# Fitting a nanobody to a resolvase-like protein

How does a binder grip a surface that mixes charge with grease? This site, on a resolvase-like protein from Nocardia, sets acidic glutamates beside a helix bearing aromatic and aliphatic side chains. Charged groups need water or polar partners, while hydrocarbon prefers to be covered.

Target sequence: MSDAIVLEGIAIGYLRTDVSGDSFDLHKAAIEHLAKRWGYDVKEIVLADEHTPEPIEYLKAIARVSKADAVFTLSARHFDGCTVPADLIAVCDVVTVADKQTFARQIPSPFEFRSVTPPNKETK

Starting nanobody: QVQLQESGGGLVQAGGSLRLSCAASGSGIIIIEMGWYRQAPGKQRELLASITSSGRTKYADSVKDRFTISRDNAKNTVYLQINSLKPEDTAVYYCNSWVVPLSFSLEEYWGQGTQVTVSS

The two are predicted to dock like this:
Amino acid sequence: MSDAIVLEGIAIGYLRTDVSGDSFDLHKAAIEHLAKRWGYDVKEIVLADEHTPEPIEYLKAIARVSKADAVFTLSARHFDGCTVPADLIAVCDVVTVADKQTFARQIPSPFEFRSVTPPNKETK
Amino acid sequence: QVQLQESGGGLVQAGGSLRLSCAASGSGIIIIEMGWYRQAPGKQRELLASITSSGRTKYADSVKDRFTISRDNAKNTVYLQINSLKPEDTAVYYCNSWVVPLSFSLEEYWGQGTQVTVSS
Repeated sequence: MSDAIVLEGIAIGYLRTDVSGDSFDLHKAAIEHLAKRWGYDVKEIVLADEHTPEPIEYLKAIARVSKADAVFTLSARHFDGCTVPADLIAVCDVVTVADKQTFARQIPSPFEFRSVTPPNKETK
Repeated sequence: QVQLQESGGGLVQAGGSLRLSCAASGSGIIIIEMGWYRQAPGKQRELLASITSSGRTKYADSVKDRFTISRDNAKNTVYLQINSLKPEDTAVYYCNSWVVPLSFSLEEYWGQGTQVTVSS
């Protein structure tokens, strides 16, 4: 009997299109690839630019409705001040794909990932 | 669909106060931020104050000592208390809201405006 229930994480991607520039498609694919390899279901990729008002409030709203365990972005450069926002970490984990770093949620997560392996290097 | 209805404008003497209200209506939406703008004749519309769903406020430097924004989440209503009014505060005051509907796109809505006139 191998009917163990594997709980996938729920993820939301986040990219500033003005930060990604011409590399946007590559950055989006990198987020989707790492999230899948780490056992996350990416429900949405939230896009913002330099004209988007309150992008973190917007991102938090989407994460809450989606019941996200983590937000994946390419790097901290997609946040103002190049720093992962404390109010975002308060509601979910934040993963920076370029560094393969996880900024853990301040409140303990109710889920643990079952196939935990070291962060995967790009295979291409 | 979001509809914003302002109220509380009118004529007031210099040094007086008004409390503006903006009620948001609509279903299936998440309000991210609500704010107040004004536009005087011949001027560009300017942001006065805003408040996020988490309660964080911002104020324009020109009004931060005299204006206070607040919200009533149960009524989806924001208020702007405007004190120590001067003739140069005469303008149409507009409510603004940023919302996320079921499509997850960020959308902006405006009220019709309410006139504030400050006599000397």

Numbering runs sequentially along each chain, without an antibody scheme. All structures and binding changes here are computed, not measured. Each variant edits the nanobody and is compared with the working design, the best one so far.

## Around the target's Glu54

Q: What happens to binding when the nanobody carries E33L?

A: Binding probably improves. In CDR1, Glu33 sits close to the target's Glu54, pairing two negative charges. Leu33 packs against that residue instead, and removing the repulsion likely explains the gain. E33L enters the working design.

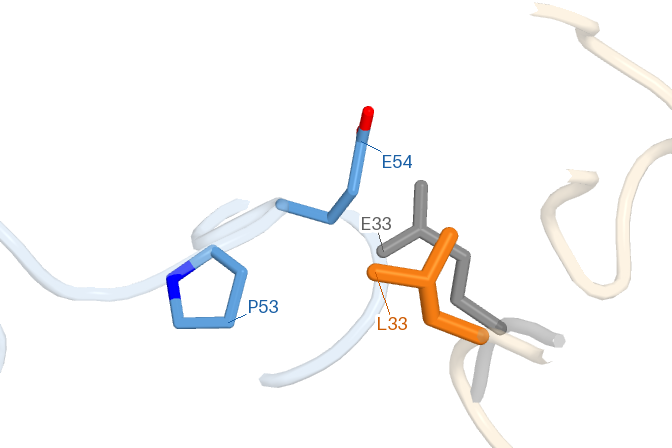
E33L near target Pro53 and Glu54, with the old side chain gray, the new one orange and target residues blue. Throughout, dashed lines are the polar contacts of just the one model drawn; the description keeps to bonds found in a majority of the models.

Q: In which direction does L33Y/T52S shift affinity?

A: Neither; predicted affinity is about unchanged, and the working design stays. Tyr33 rests on target Pro53 in place of Glu54. In CDR2, the smaller Ser52 keeps threonine's contact with target Glu54 but not Glu57. The binder also loses Lys58's salt bridge to Glu54 and some helix packing, apparently at little net cost.

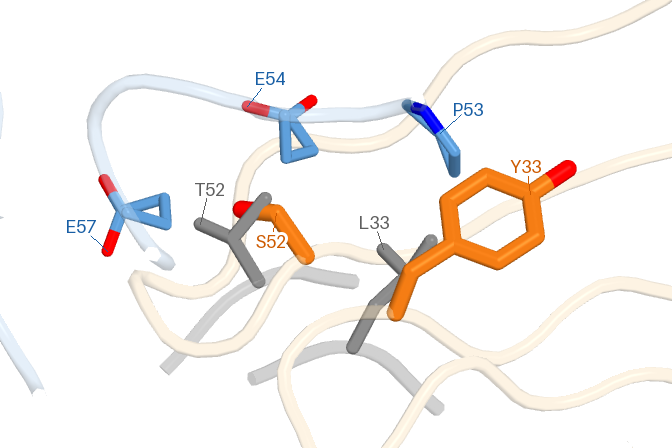
L33Y/T52S beside target Pro53, Glu54 and Glu57.

## Along the target helix

Q: Would L33Y/F104L help or hurt the interaction?

A: It is predicted to hurt, so neither edit is kept. Tyr33 again shifts to target Pro53. In CDR3, Phe104 lies against target Glu44, Ile62 and Val65; Leu104 reaches only Ile62, though the backbone hydrogen bond to target Tyr58 survives. Reduced coverage is a plausible cause, but neither edit is tested alone.

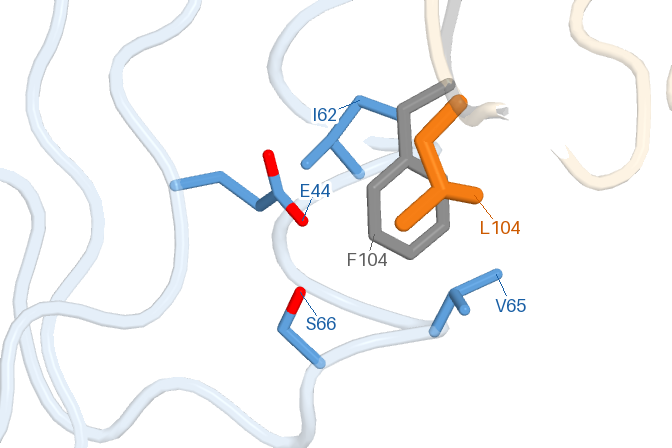
F104L among target Glu44, Ile62, Val65 and Ser66.

Q: Is the S53Q variant a stronger binder than the working design?

A: No, it is modelled as equivalent and is not adopted. Ser53 in CDR2 hydrogen-bonds to target Glu57, whereas Gln53 merely grazes Glu57, Ala61 and Arg64. The binder's Ser54 gains a backbone hydrogen bond to Glu57, which may compensate.

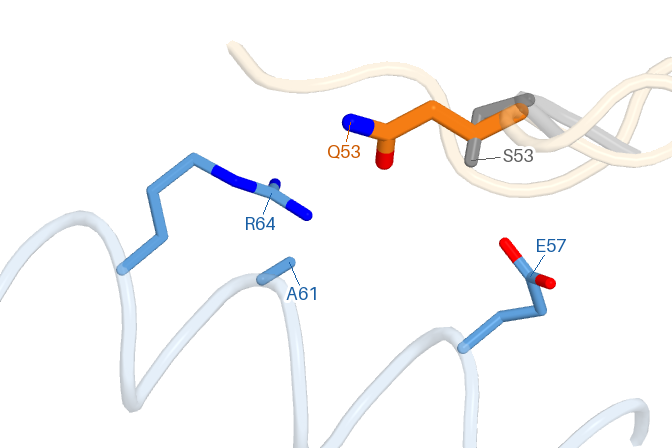
S53Q near target Glu57, Ala61 and Arg64.

Q: What is the verdict on S54Y/W98A?

A: Highly detrimental, by prediction, and the variant is dropped. Ser54 offers a small hydroxyl to target Glu57, and Trp98 in CDR3 covers target Pro53. The edits add bulk at one spot and remove it at the other. No reliable bound arrangement emerges, so the blame cannot be divided.

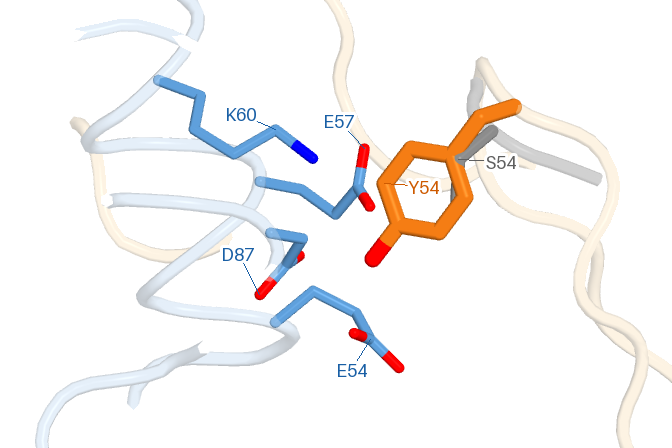
S54Y laid onto the earlier design's pose, near target Glu54, Glu57, Lys60 and Asp87.

Q: Should I32W/W98T be considered a downgrade?

A: Yes, a steep predicted downgrade, and it is set aside. Ile32 in CDR1 nestles against target Glu57 and Tyr58, where tryptophan may be too large. Threonine, meanwhile, offers far less surface than Trp98 for covering Pro53. With the complex unresolved, both explanations remain guesses.

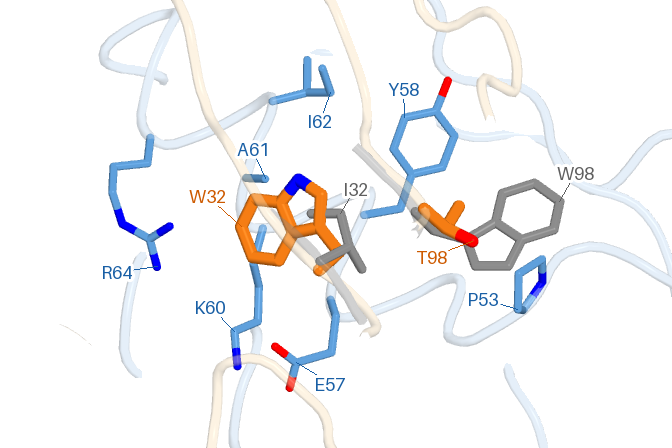
I32W/W98T laid onto the earlier design's pose, near target Pro53, Glu57, Tyr58 and Ala61.

## CDR2 and its flanking loops

Q: What happens to binding when the nanobody carries T52Q?

A: Binding probably deteriorates sharply, so Thr52 stays. Gln52 keeps the packing on target Glu54 and Glu57 and even adds a hydrogen bond to Glu54. However, binder Ser54 loses its hydrogen bond to Glu57, and binder Arg56 its salt bridge to Glu54. The longer side chain may unsettle its neighbours: a new bond need not be a net gain.

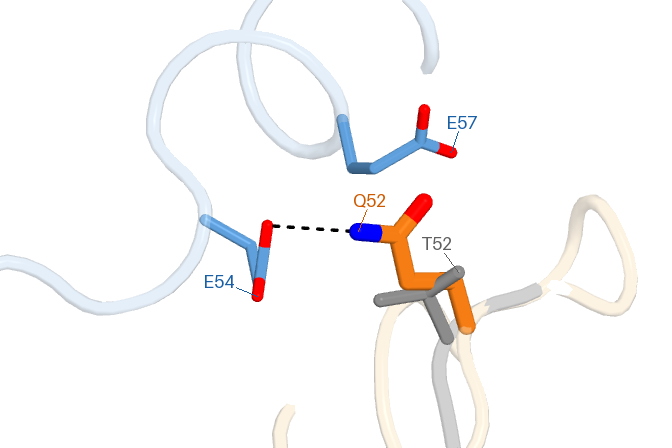
T52Q beside target Glu54 and Glu57.

Q: Which way does I30W/S54K move affinity?

A: Downward; affinity likely drops a long way, and the pair is discarded. Ile30 in CDR1 touches target Ala61 and Val65, while Ser54 bonds to Glu57. Lysine might seem a natural partner for glutamate, but both replacements are much larger, and the variant finds no convincing placement. Either edit could be responsible.

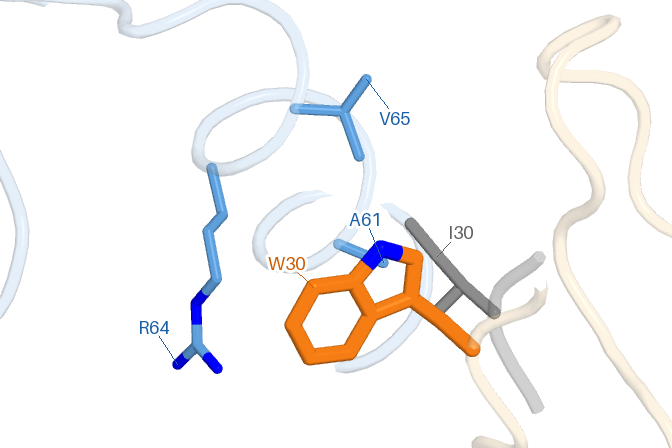
I30W near target Ala61, Arg64 and Val65.

Q: Would T52N/F104R help or hurt?

A: It is expected to help, and both edits join the working design. Asn52 retains threonine's packing and adds a hydrogen bond to target Glu54. Arg104 preserves the contacts with target Ile62 and Val65 and the backbone bond to Tyr58, while gaining a salt bridge to Glu44 and a hydrogen bond to Ser66. Arginine's hydrocarbon stem and charged tip seem well matched to this mixed patch, though the two edits share the credit.

Binder Arg56 and Lys58 lose their salt bridges to Glu54, so the Arg56 loss alone probably does not explain the T52Q result. Asparagine, one carbon shorter than glutamine, makes the same new bond without costing Ser54 its own.

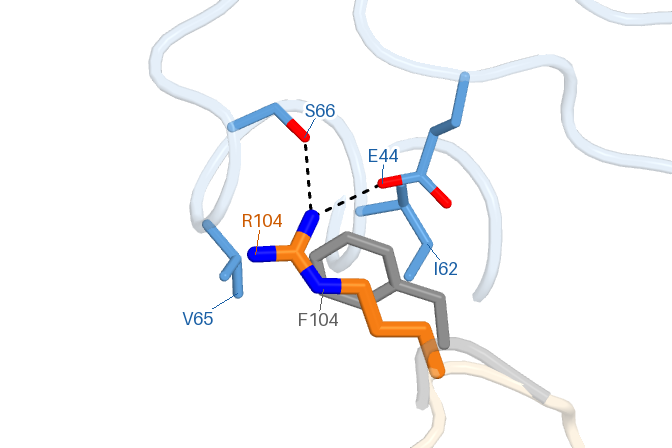
F104R among target Glu44, Ile62, Val65 and Ser66.

## Against the target's Tyr58

Q: Is the I32L/L106N variant a stronger binder than the working design?

A: No, it is predicted to be far weaker and is rejected. Ile32 and CDR3's Leu106 both lean on target Tyr58. Leucine moves the branch point at position 32, and asparagine puts a polar amide in place of hydrocarbon at 106. No dependable complex is modelled to show which matters more.

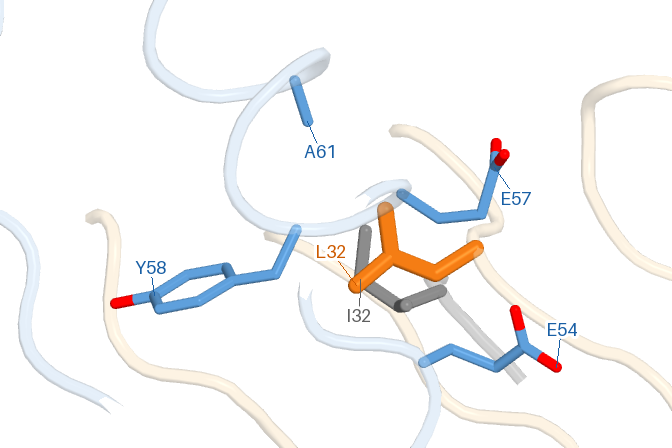
I32L near target Glu54, Glu57, Tyr58 and Ala61.

Q: What is the verdict on I32M?

A: Strongly detrimental in the prediction, so Ile32 remains. Methionine touches the same target residues, Glu57 and Tyr58, and the contacts do not explain the drop. Perhaps isoleucine's compact, branched shape fits better than a flexible chain.

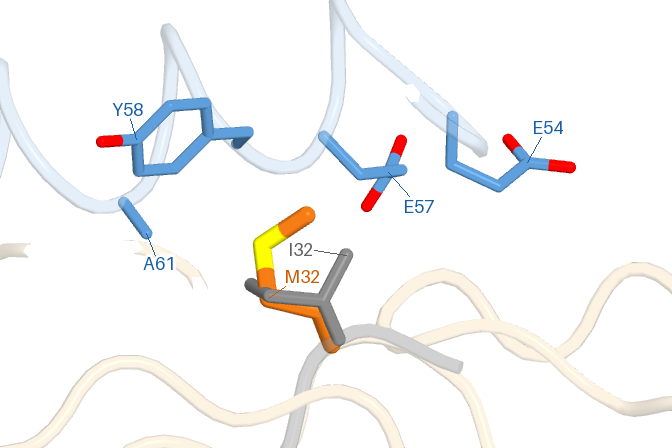
I32M near target Glu54, Glu57, Tyr58 and Ala61.

Q: Does I32N count as a downgrade?

A: Yes, a large computed downgrade, and it goes no further. Asparagine is roughly similar in size but polar, and the packing on target Glu57 and Tyr58 gives way to an uncertain complex. Together with methionine, this suggests the position needs both shape and hydrophobicity.

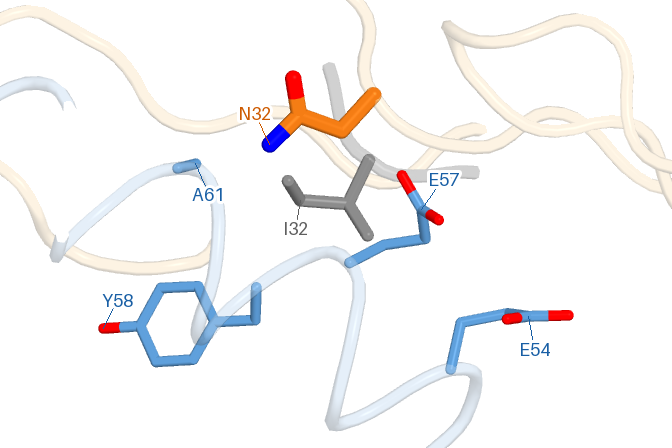
I32N near target Glu54, Glu57, Tyr58 and Ala61.

## CDR3 and the polar rim

Q: What happens to binding when the nanobody carries P101G?

A: Binding probably improves, and the working design takes up P101G. Neither proline nor glycine at this CDR3 position makes a lasting contact with the target, so contacts offer no explanation. Glycine's backbone freedom may let the loop settle more comfortably.

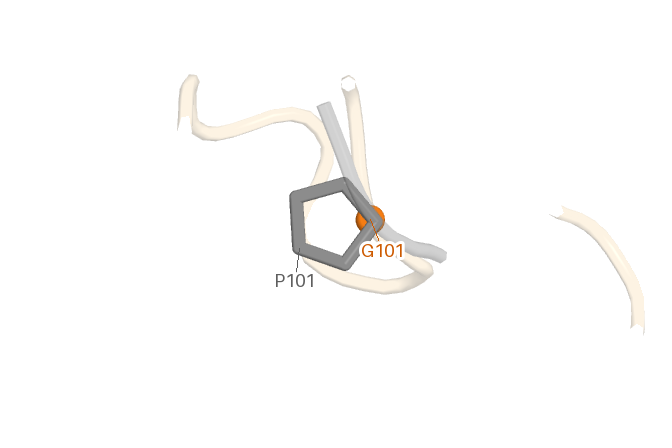
P101G, with no target residue close enough to be drawn.

Q: In which direction does S54H/W98M shift affinity?

A: Downward; a large drop is predicted, and the edits are left behind. By now binder Ser54 hydrogen-bonds to target Glu57 and Lys60, and Trp98 still covers Pro53. Histidine may crowd the first spot, and methionine lacks a broad ring for the second. The model cannot place this variant with confidence.

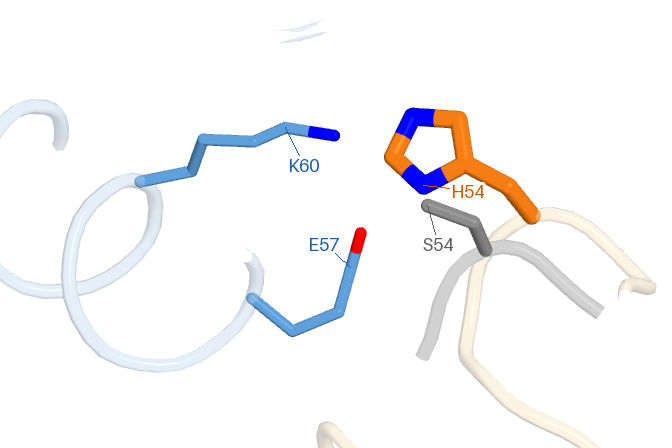
S54H beside target Glu57 and Lys60.

Q: Would S105G help or hurt?

A: Neither, really, according to the prediction, so Ser105 stays. Serine and glycine both only brush target Tyr58, suggesting the hydroxyl contributes little. Unlike at position 101, glycine brings no evident benefit.

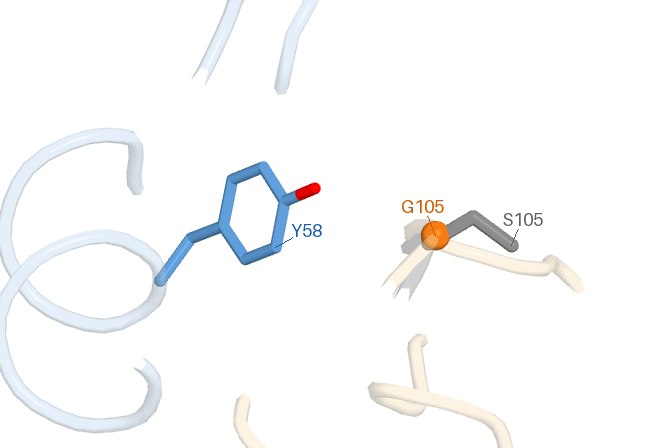
S105G near target Tyr58.

## What this target wants

The best design overall carries E33L/T52N/P101G/F104R. It is predicted to bind far better than the starting nanobody, through a confidently modelled interface.

Final sequence: QVQLQESGGGLVQAGGSLRLSCAASGSGIIIILMGWYRQAPGKQRELLASINSSGRTKYADSVKDRFTISRDNAKNTVYLQINSLKPEDTAVYYCNSWVVGLSRSLEEYWGQGTQVTVSS

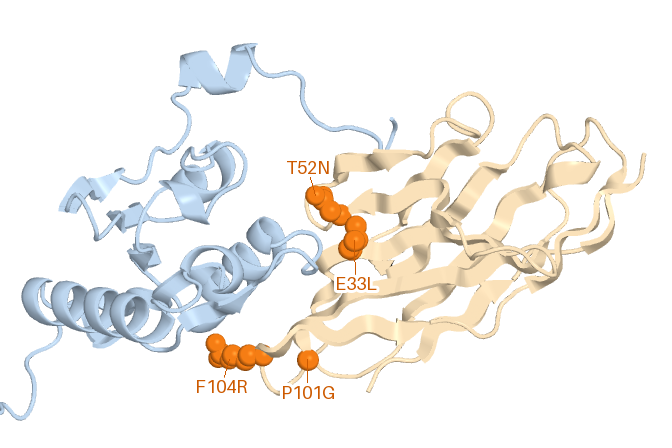
The final complex, with the target pale blue, the binder pale orange and side chains that differ from the start as orange spheres.

The predictions favor hydrophobic cover for the target's Pro53, Tyr58 and Ala61, supplied by binder Ile30, Ile32, Trp98, Val100 and Leu106. Ile32 has the clearest support, since even methionine fares badly there. Replacing Trp98 or Ser54 always goes poorly, but always alongside another edit, so their individual importance is less certain.

Around target Glu54 and Glu57, the predictions favor uncharged leucine at binder position 33 and short polar side chains at 52 and 54. Ser53 adds an apparently replaceable hydrogen bond, and Arg56 pairs with target Glu57 and Asp87. At 104, the favored design uses arginine to cover target Ile62 and Val65 while reaching Glu44 and Ser66, with glycine nearby at 101.

The choices to avoid, on these predictions, are a negative charge at 33, glutamine at 52, a reshaped or polar side chain at 32 and, more tentatively, bulk at 54 or smaller side chains at 98 and 104.